Engineer: How does a binder grip a surface where greasy leucines lie among charged side chains and exposed backbone? That is the problem at this site on the antirestriction protein ArdA from Clostridium perfringens.

The target is: MQNKEFTIKIFVKRILEADGDWITLPMQEKDLKEAINKAVGENDFIISSIENNYPDIFYINEYSNIYALNQFLLRVYNADECDKRLLLSLYSFFDEEVEYVDKALRNLSSIDFLENVEDDKDETLGECLANSGFIGEIPSNLKEYINYEAIGRDYYCSGFKYIKSLKTAIRQNKGFGE

The starting 68-residue minibinder is: MLYVYRRNPRGTYSLLRSYPVVDEETLRAAAREDPRVSPERVERAVERFRAHPELGLFSFEGIRIVAD

This is the structural model for those sequences.
């Protein structure tokens, strides 16, 4: 069974009151509206507690737009497994700006996306880049002399972002061209 | 627009083709750009397109298809 679920739990309550409800995202939009109405009615509310197992992907605070987050999580839920990591990596890379996620999808030639990056060490990225052919073919007799740490360090400086929850590295390699 | 990108093993993408229309027949045509994709997988992608028109991303081993 693959990890196909990216869920977030939030406690929603009225401002100045202790009572509220836990809500698990994602859910269908009508169900979310019903859950919010049950928790707080038509009153103003805040998110007072958060169970976020993916802090490297989602930033959630008291005033986060629950409906926008839910809509994106539904999109991830409905995506094929191989597409979930790309969507979430773009979301994290572009600071939760879905408009930029969509722009990147329309301009994937401007995106470098590496999977199976086991940790955030410079050497790990350097090895992944070498083994994938990203930096060209390395003669087998020279592989012992490659400074993978230096390669990884330089490419992280070039704009790669490591996403720990997904074990992916992603960067924008050029502008989207408008 | 429907964009078809080759998924390069090195983690980059090359634009192969664009289609001006986003519909089920165009998605089928785009998916067939990867000869390794079985007809059954193409039809599952079409079903997901039909069920979730906002999804906009359909990928296979060799290609990624983006529906604008």

Analyst: Every structure and outcome here is predicted, not measured. Each step alters the best binder so far, the baseline, and is judged against it.

Engineer: Are valine in place of Tyr13, histidine in place of Ser59 and alanine in place of Arg64 bad news for binding?

Analyst: Yes, predicted binding suffers badly, and no reliable complex emerges. In the baseline's strands, Tyr13 and Arg64 cover target Leu108, while Ser59 hydrogen-bonds to target Asp83 and Arg64 pairs with its charge. Any of these could matter.

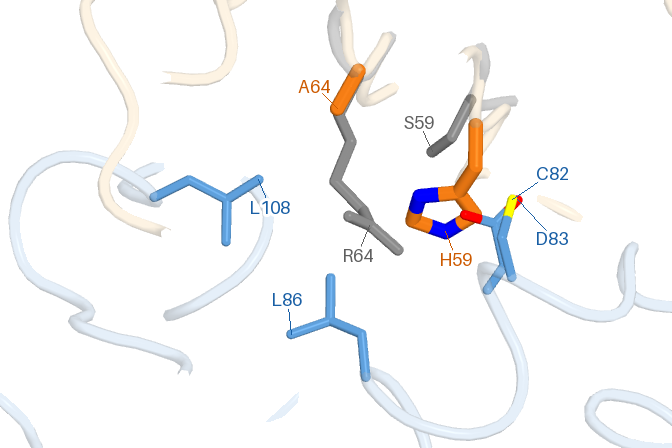
Histidine in place of Ser59 and alanine in place of Arg64, overlaid on the earlier pose near target Asp83 and Leu108, with old side chains gray, new ones orange and target residues blue. The close-ups each come from a single predicted structure, whose polar contacts are dashed; the text goes by what most predictions agree on, which may be fewer bonds.

Engineer: Does valine in place of Leu55 give the target a stronger partner?

Analyst: Yes, a stronger predicted partner, and the new baseline. This loop residue keeps its backbone hydrogen bond to target Arg75 and touches Asn78 as well as Ala79. Binder Glu54 gains a backbone bond to that arginine, so the shorter side chain may let the loop settle closer.

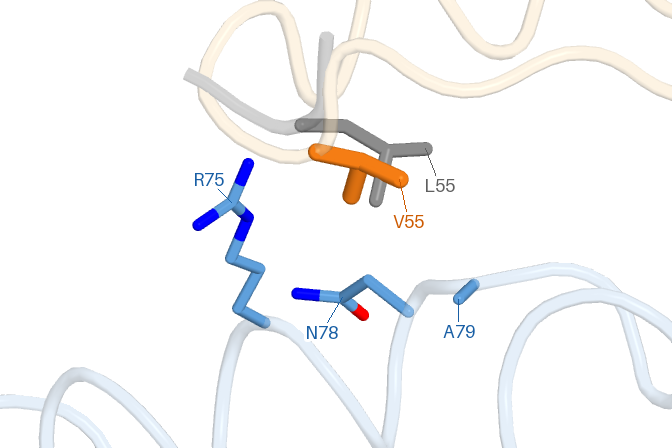
Valine in place of Leu55, beside target Arg75, Asn78 and Ala79.

Engineer: How would binding shift with threonine in place of both Ser14 and Ser18, and isoleucine in place of Leu57?

Analyst: It is expected to strengthen, and all three carry forward. Neither threonine has a lasting target contact, while Ile57, on the third strand, meets target Asp83, Leu87 and Leu105 as leucine does. Binder Tyr5 gains a bond to Leu105's backbone, but no single substitution can take credit.

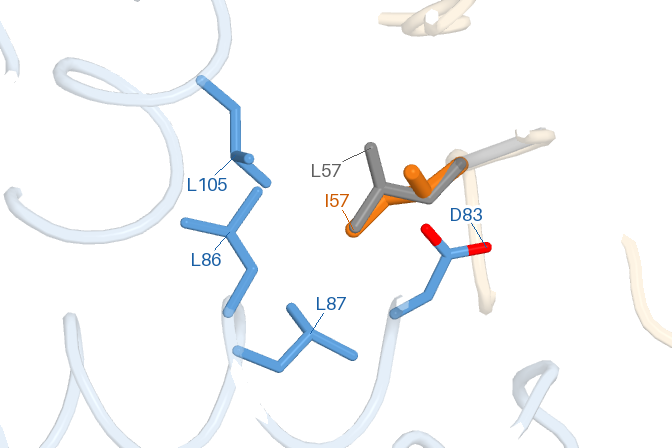
Isoleucine in place of Leu57, among target Asp83, Leu87 and Leu105.

Engineer: How does asparagine in place of Arg7 affect the bound state?

Analyst: Its modelled stability is essentially unaltered, so the baseline stays. This first-strand arginine only grazes target Glu115, and asparagine finds no steady partner, so there seems little to lose.

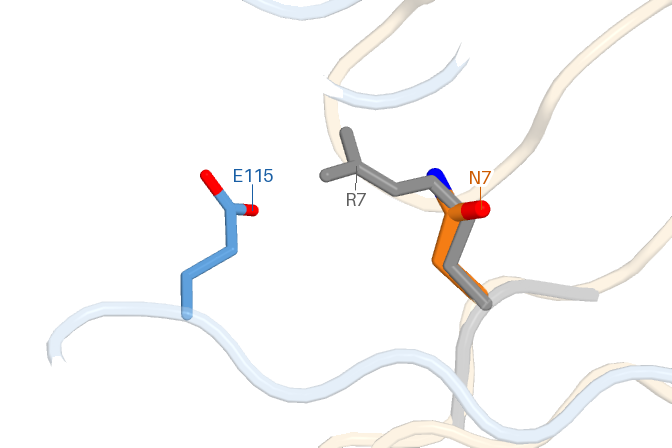
Asparagine in place of Arg7, near target Glu115.

Engineer: How does affinity compare with leucine in place of Arg10 and phenylalanine in place of Val55?

Analyst: Predicted affinity falls far short of the baseline. Position 10 loses target Phe134. Phe55 reaches target Leu74 but leaves Ala79, and binder His52 and Glu54 lose their hydrogen bonds. The ring may displace that loop, though either substitution could be responsible.

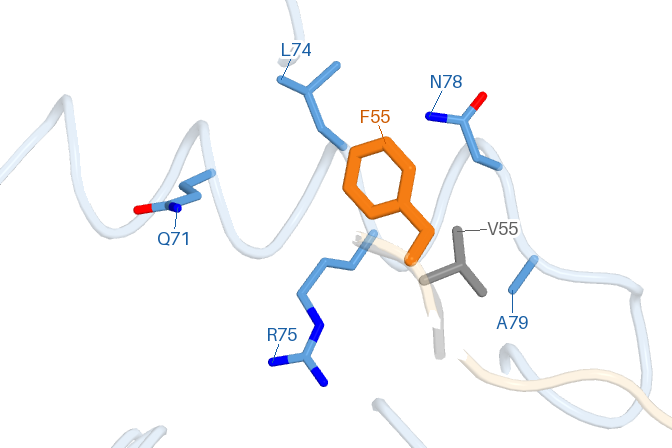
Phenylalanine in place of Val55, beside target Leu74, Arg75 and Asn78.

Engineer: Is it correct that glutamate in place of Ser59 outperforms the baseline?

Analyst: No, computed binding is on par, and serine stays. Glutamate touches target Cys82 and has a backbone hydrogen bond with Asp83, but bringing two negative charges together may cancel any benefit.

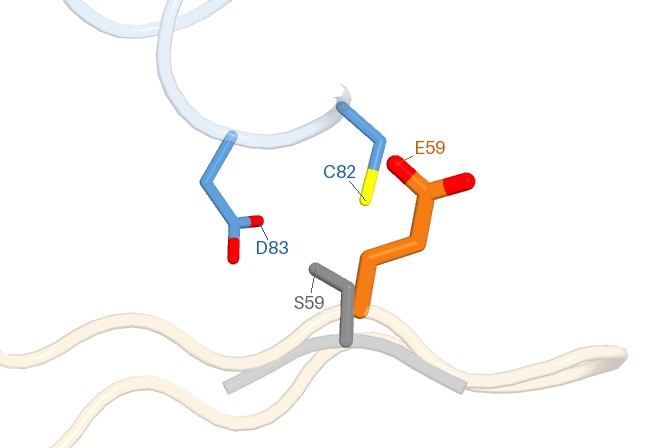
Glutamate in place of Ser59, beside target Cys82 and Asp83.

Engineer: Frankly, is leucine in place of Arg48 bad news?

Analyst: No, the prediction is neutral, and arginine stays. This helix position gives up its salt bridge to target Asp80, while binder Glu54 gains a hydrogen bond to target Asn78, perhaps compensating.

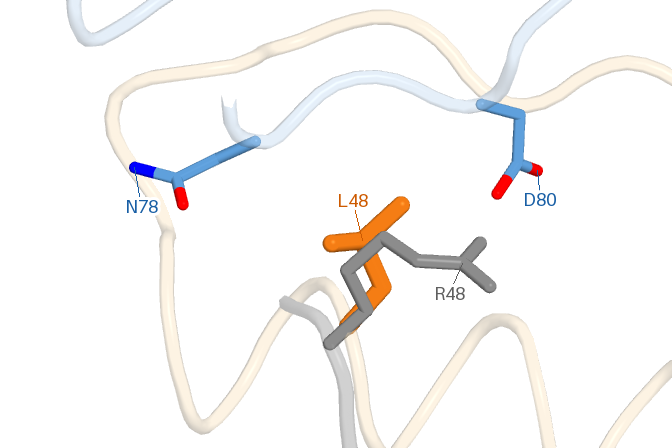
Leucine in place of Arg48, near target Asn78 and Asp80.

Engineer: Do tyrosine in place of Glu54 and tryptophan in place of Ile57 make a stronger partner?

Analyst: No, a far weaker one is predicted, with no trustworthy pose to inspect. Tryptophan may be too large for isoleucine's space against target Asp83, Leu87 and Leu105, or tyrosine may disturb the loop's backbone bond to target Arg75.

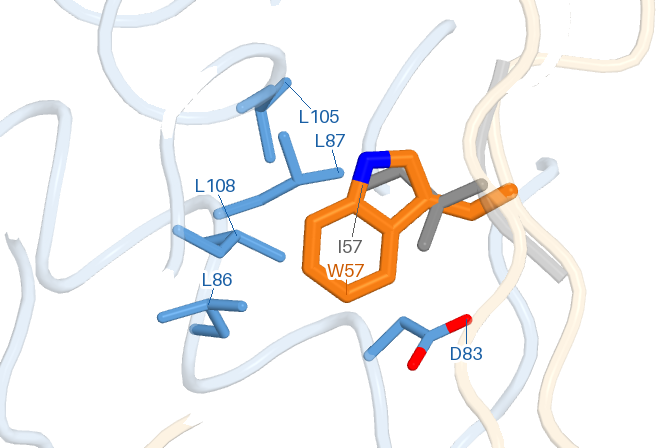
Tryptophan in place of Ile57, with target Asp83, Leu87 and Leu105.

Engineer: How would binding shift with glutamate in place of Arg10 and alanine in place of Val37?

Analyst: It is predicted to strengthen, and both loop substitutions join the baseline. Glu10 adds target Ser132 to the existing Gly133 and Phe134 contacts, although binder Ile57 loses target Leu105. Position 37 has no steady contact either way, making Glu10 the likelier, but unproven, cause.

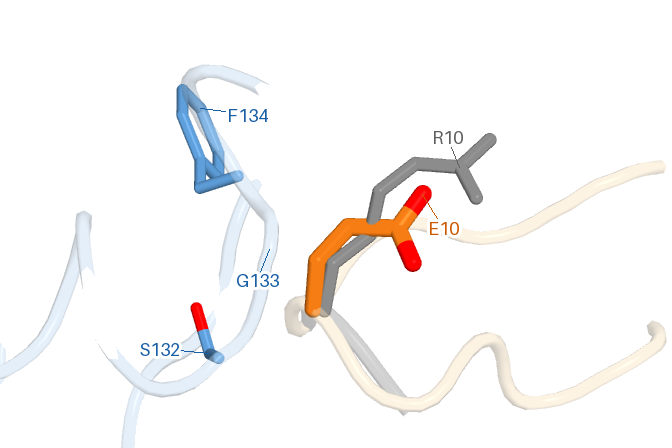
Glutamate in place of Arg10, against target Ser132, Gly133 and Phe134.

Engineer: What does isoleucine in place of Val66 do to the bound state?

Analyst: Computed stability barely moves, so valine stays. The larger fourth-strand side chain reaches target Leu108 as well as Leu105, and binder Ile57 regains Leu105. Binder Tyr5 loses its bond there, possibly evening the trade.

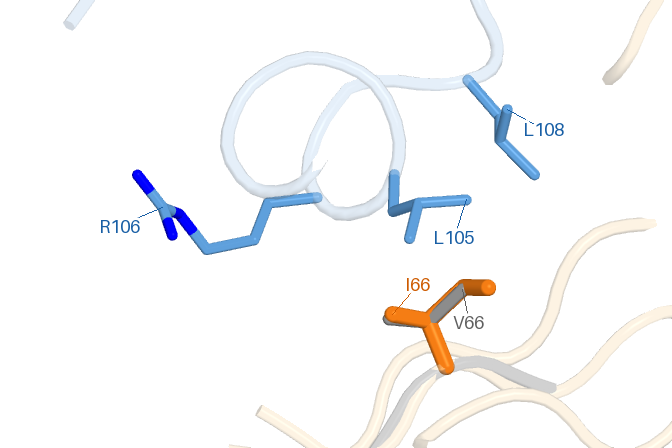
Isoleucine in place of Val66, beside target Leu105 and Leu108.

Engineer: How does affinity compare with phenylalanine in place of Tyr3 and aspartate in place of Glu54?

Analyst: Predicted affinity closely matches the baseline, which stands. The ring still lies against target Arg106 without its hydroxyl, and the bond from position 54 to target Arg75 involves backbone and survives the shorter side chain.

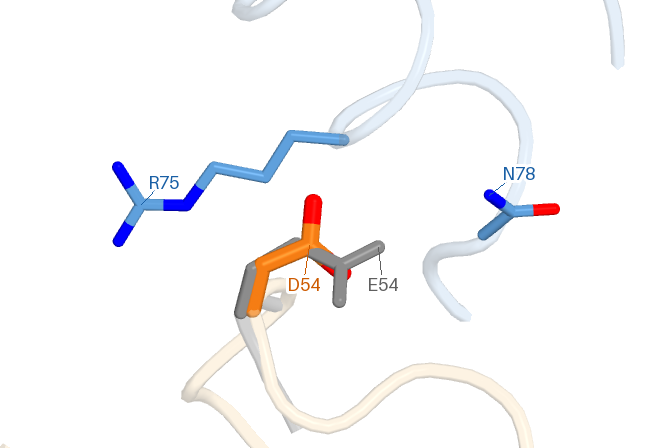
Aspartate in place of Glu54, near target Arg75 and Asn78.

Engineer: Is it fair to say glutamine in place of Arg48, with valine in place of Ile57, beats the baseline?

Analyst: No, modelled binding is level, and neither is kept. Valine preserves the packing against target Asp83 and Leu87. Glutamine bonds to target Asn78's backbone, while binder Arg41 takes over the salt bridge to target Asp80.

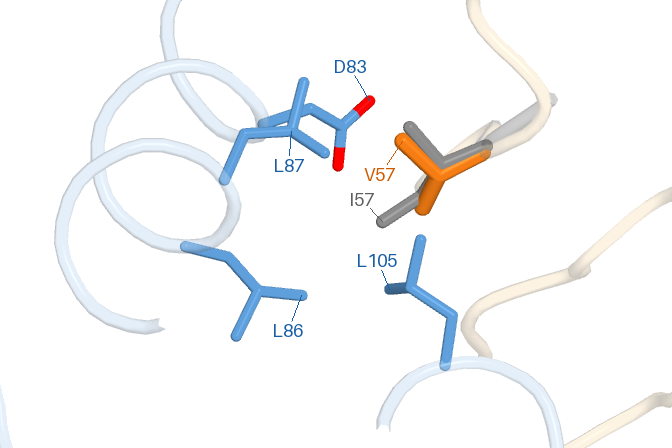
Valine in place of Ile57, beside target Asp83 and Leu87.

Engineer: Are serine in place of Glu10 and proline in place of Asp68 bad news?

Analyst: No, the predicted news is neutral, and the baseline holds. Serine touches only target Phe134, and the terminal proline rests on target Arg106 without the salt bridge. The contacts don't explain why these losses cost so little.

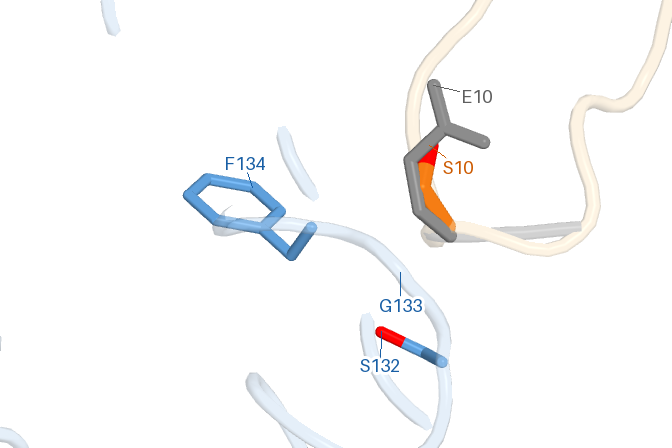
Serine in place of Glu10, near target Ser132, Gly133 and Phe134.

Engineer: Does threonine in place of Ile57 give the target a stronger partner?

Analyst: No, a much weaker one in the prediction. Threonine hydrogen-bonds to target Asp83 and touches Leu105, but loses Leu87. Since similarly sized valine is tolerated, the likely cost is placing a hydroxyl among leucines.

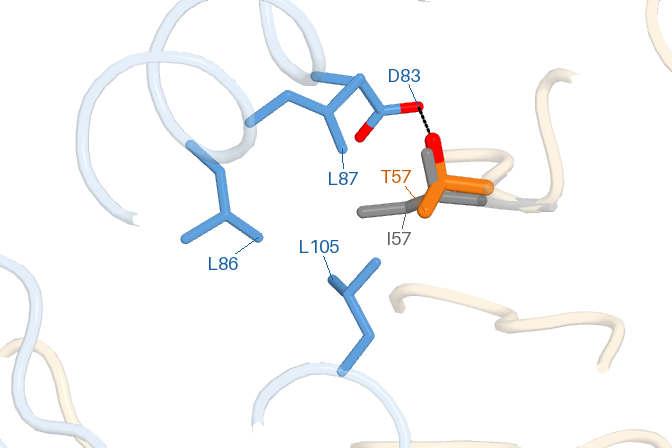
Threonine in place of Ile57, among target Asp83, Leu87 and Leu105.

Engineer: How would binding shift with leucine in place of Tyr3?

Analyst: It is expected to stay about the same, and tyrosine is kept. Leucine only brushes target Arg106, whereas the ring lies against it, suggesting that this first-strand contact contributes little.

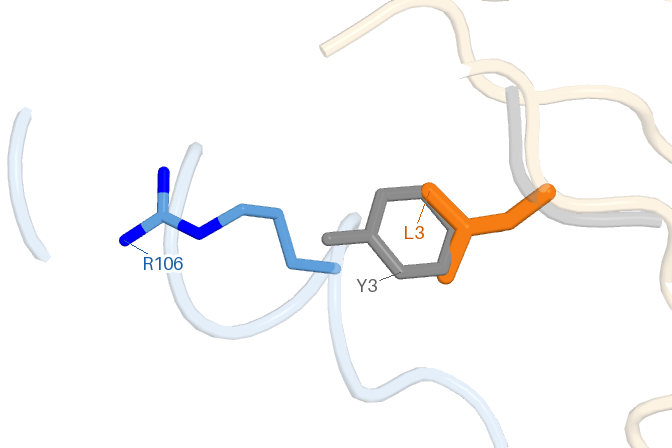
Leucine in place of Tyr3, near target Arg106.

Engineer: How do valine in place of Tyr5, aspartate in place of His52 and glutamate in place of Asp68 affect the bound state?

Analyst: The modelled bound state is sharply destabilised, so none carries forward. Valine cannot make tyrosine's hydrogen bonds to the target backbone from Leu105 to Leu108. Asp52 lets go of target Asn78, and its loop loses the bonds to target Arg75. Glu68 keeps the salt bridge to target Arg106, so it seems least to blame.

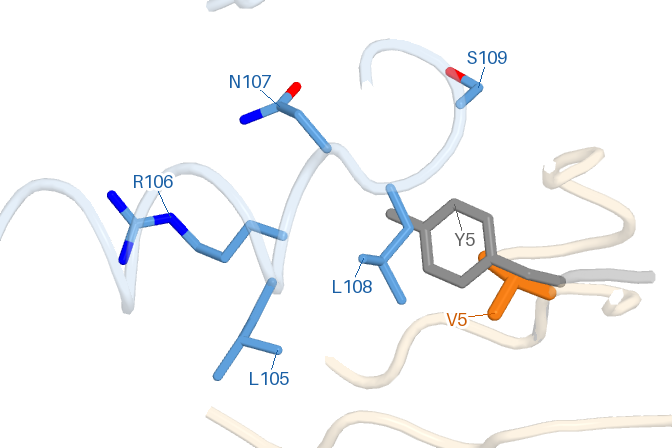
Valine in place of Tyr5, beside target Leu105 through Ser109.

Engineer: How does affinity compare with tryptophan in place of Tyr5 and lysine in place of Ile57?

Analyst: Predicted affinity falls far short, and the binder shifts position. Tryptophan touches target Asn107, Leu108 and Ser109 without tyrosine's hydrogen bonds, while lysine finds no steady contact, perhaps because its charge suits the leucines poorly.

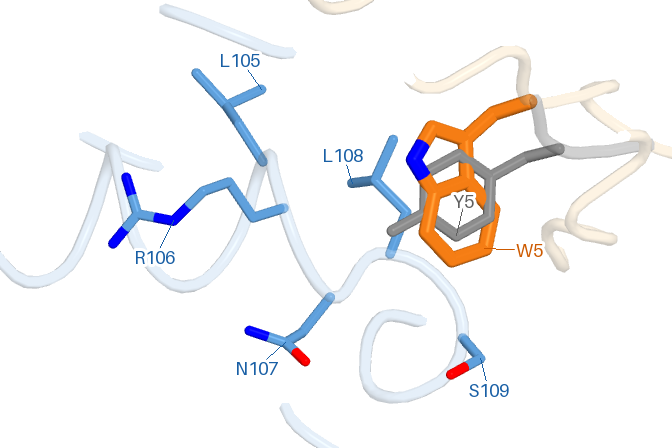
Tryptophan in place of Tyr5, beside target Leu105 through Ser109.

Engineer: Which design comes out best?

Analyst: The one carrying Glu10, Thr14, Thr18, Ala37, Val55 and Ile57, predicted to bind far better than the start: MLYVYRRNPEGTYTLLRTYPVVDEETLRAAAREDPRASPERVERAVERFRAHPEVGIFSFEGIRIVAD

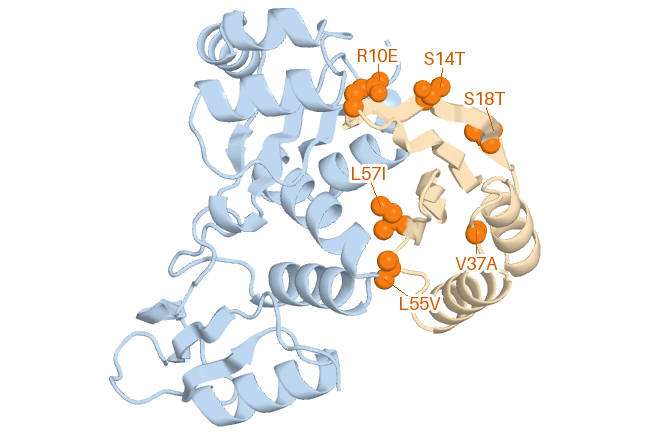
The final complex, with the target pale blue, the binder pale orange and side chains that differ from the start as orange spheres.

Engineer: So what does this target want?

Analyst: The predictions favor a modest aliphatic side chain at binder position 57, against target Leu87, and compact valine at 55, where the loop bonds to target Arg75. They also appear to favor Tyr5 bonding to target backbone, His52 meeting target Asn78, and Tyr13 and Arg64 covering target Leu108, with Arg64 paired to Asp83, though these change only in combinations. Binder Gly11 pairs with target Phe113's backbone but is never varied. Positions 3, 7, 48 and 68 look forgiving. The predictions argue against polarity at 57, and probably also against bulky rings at 55 or 57 and the loss of Tyr5's hydroxyl.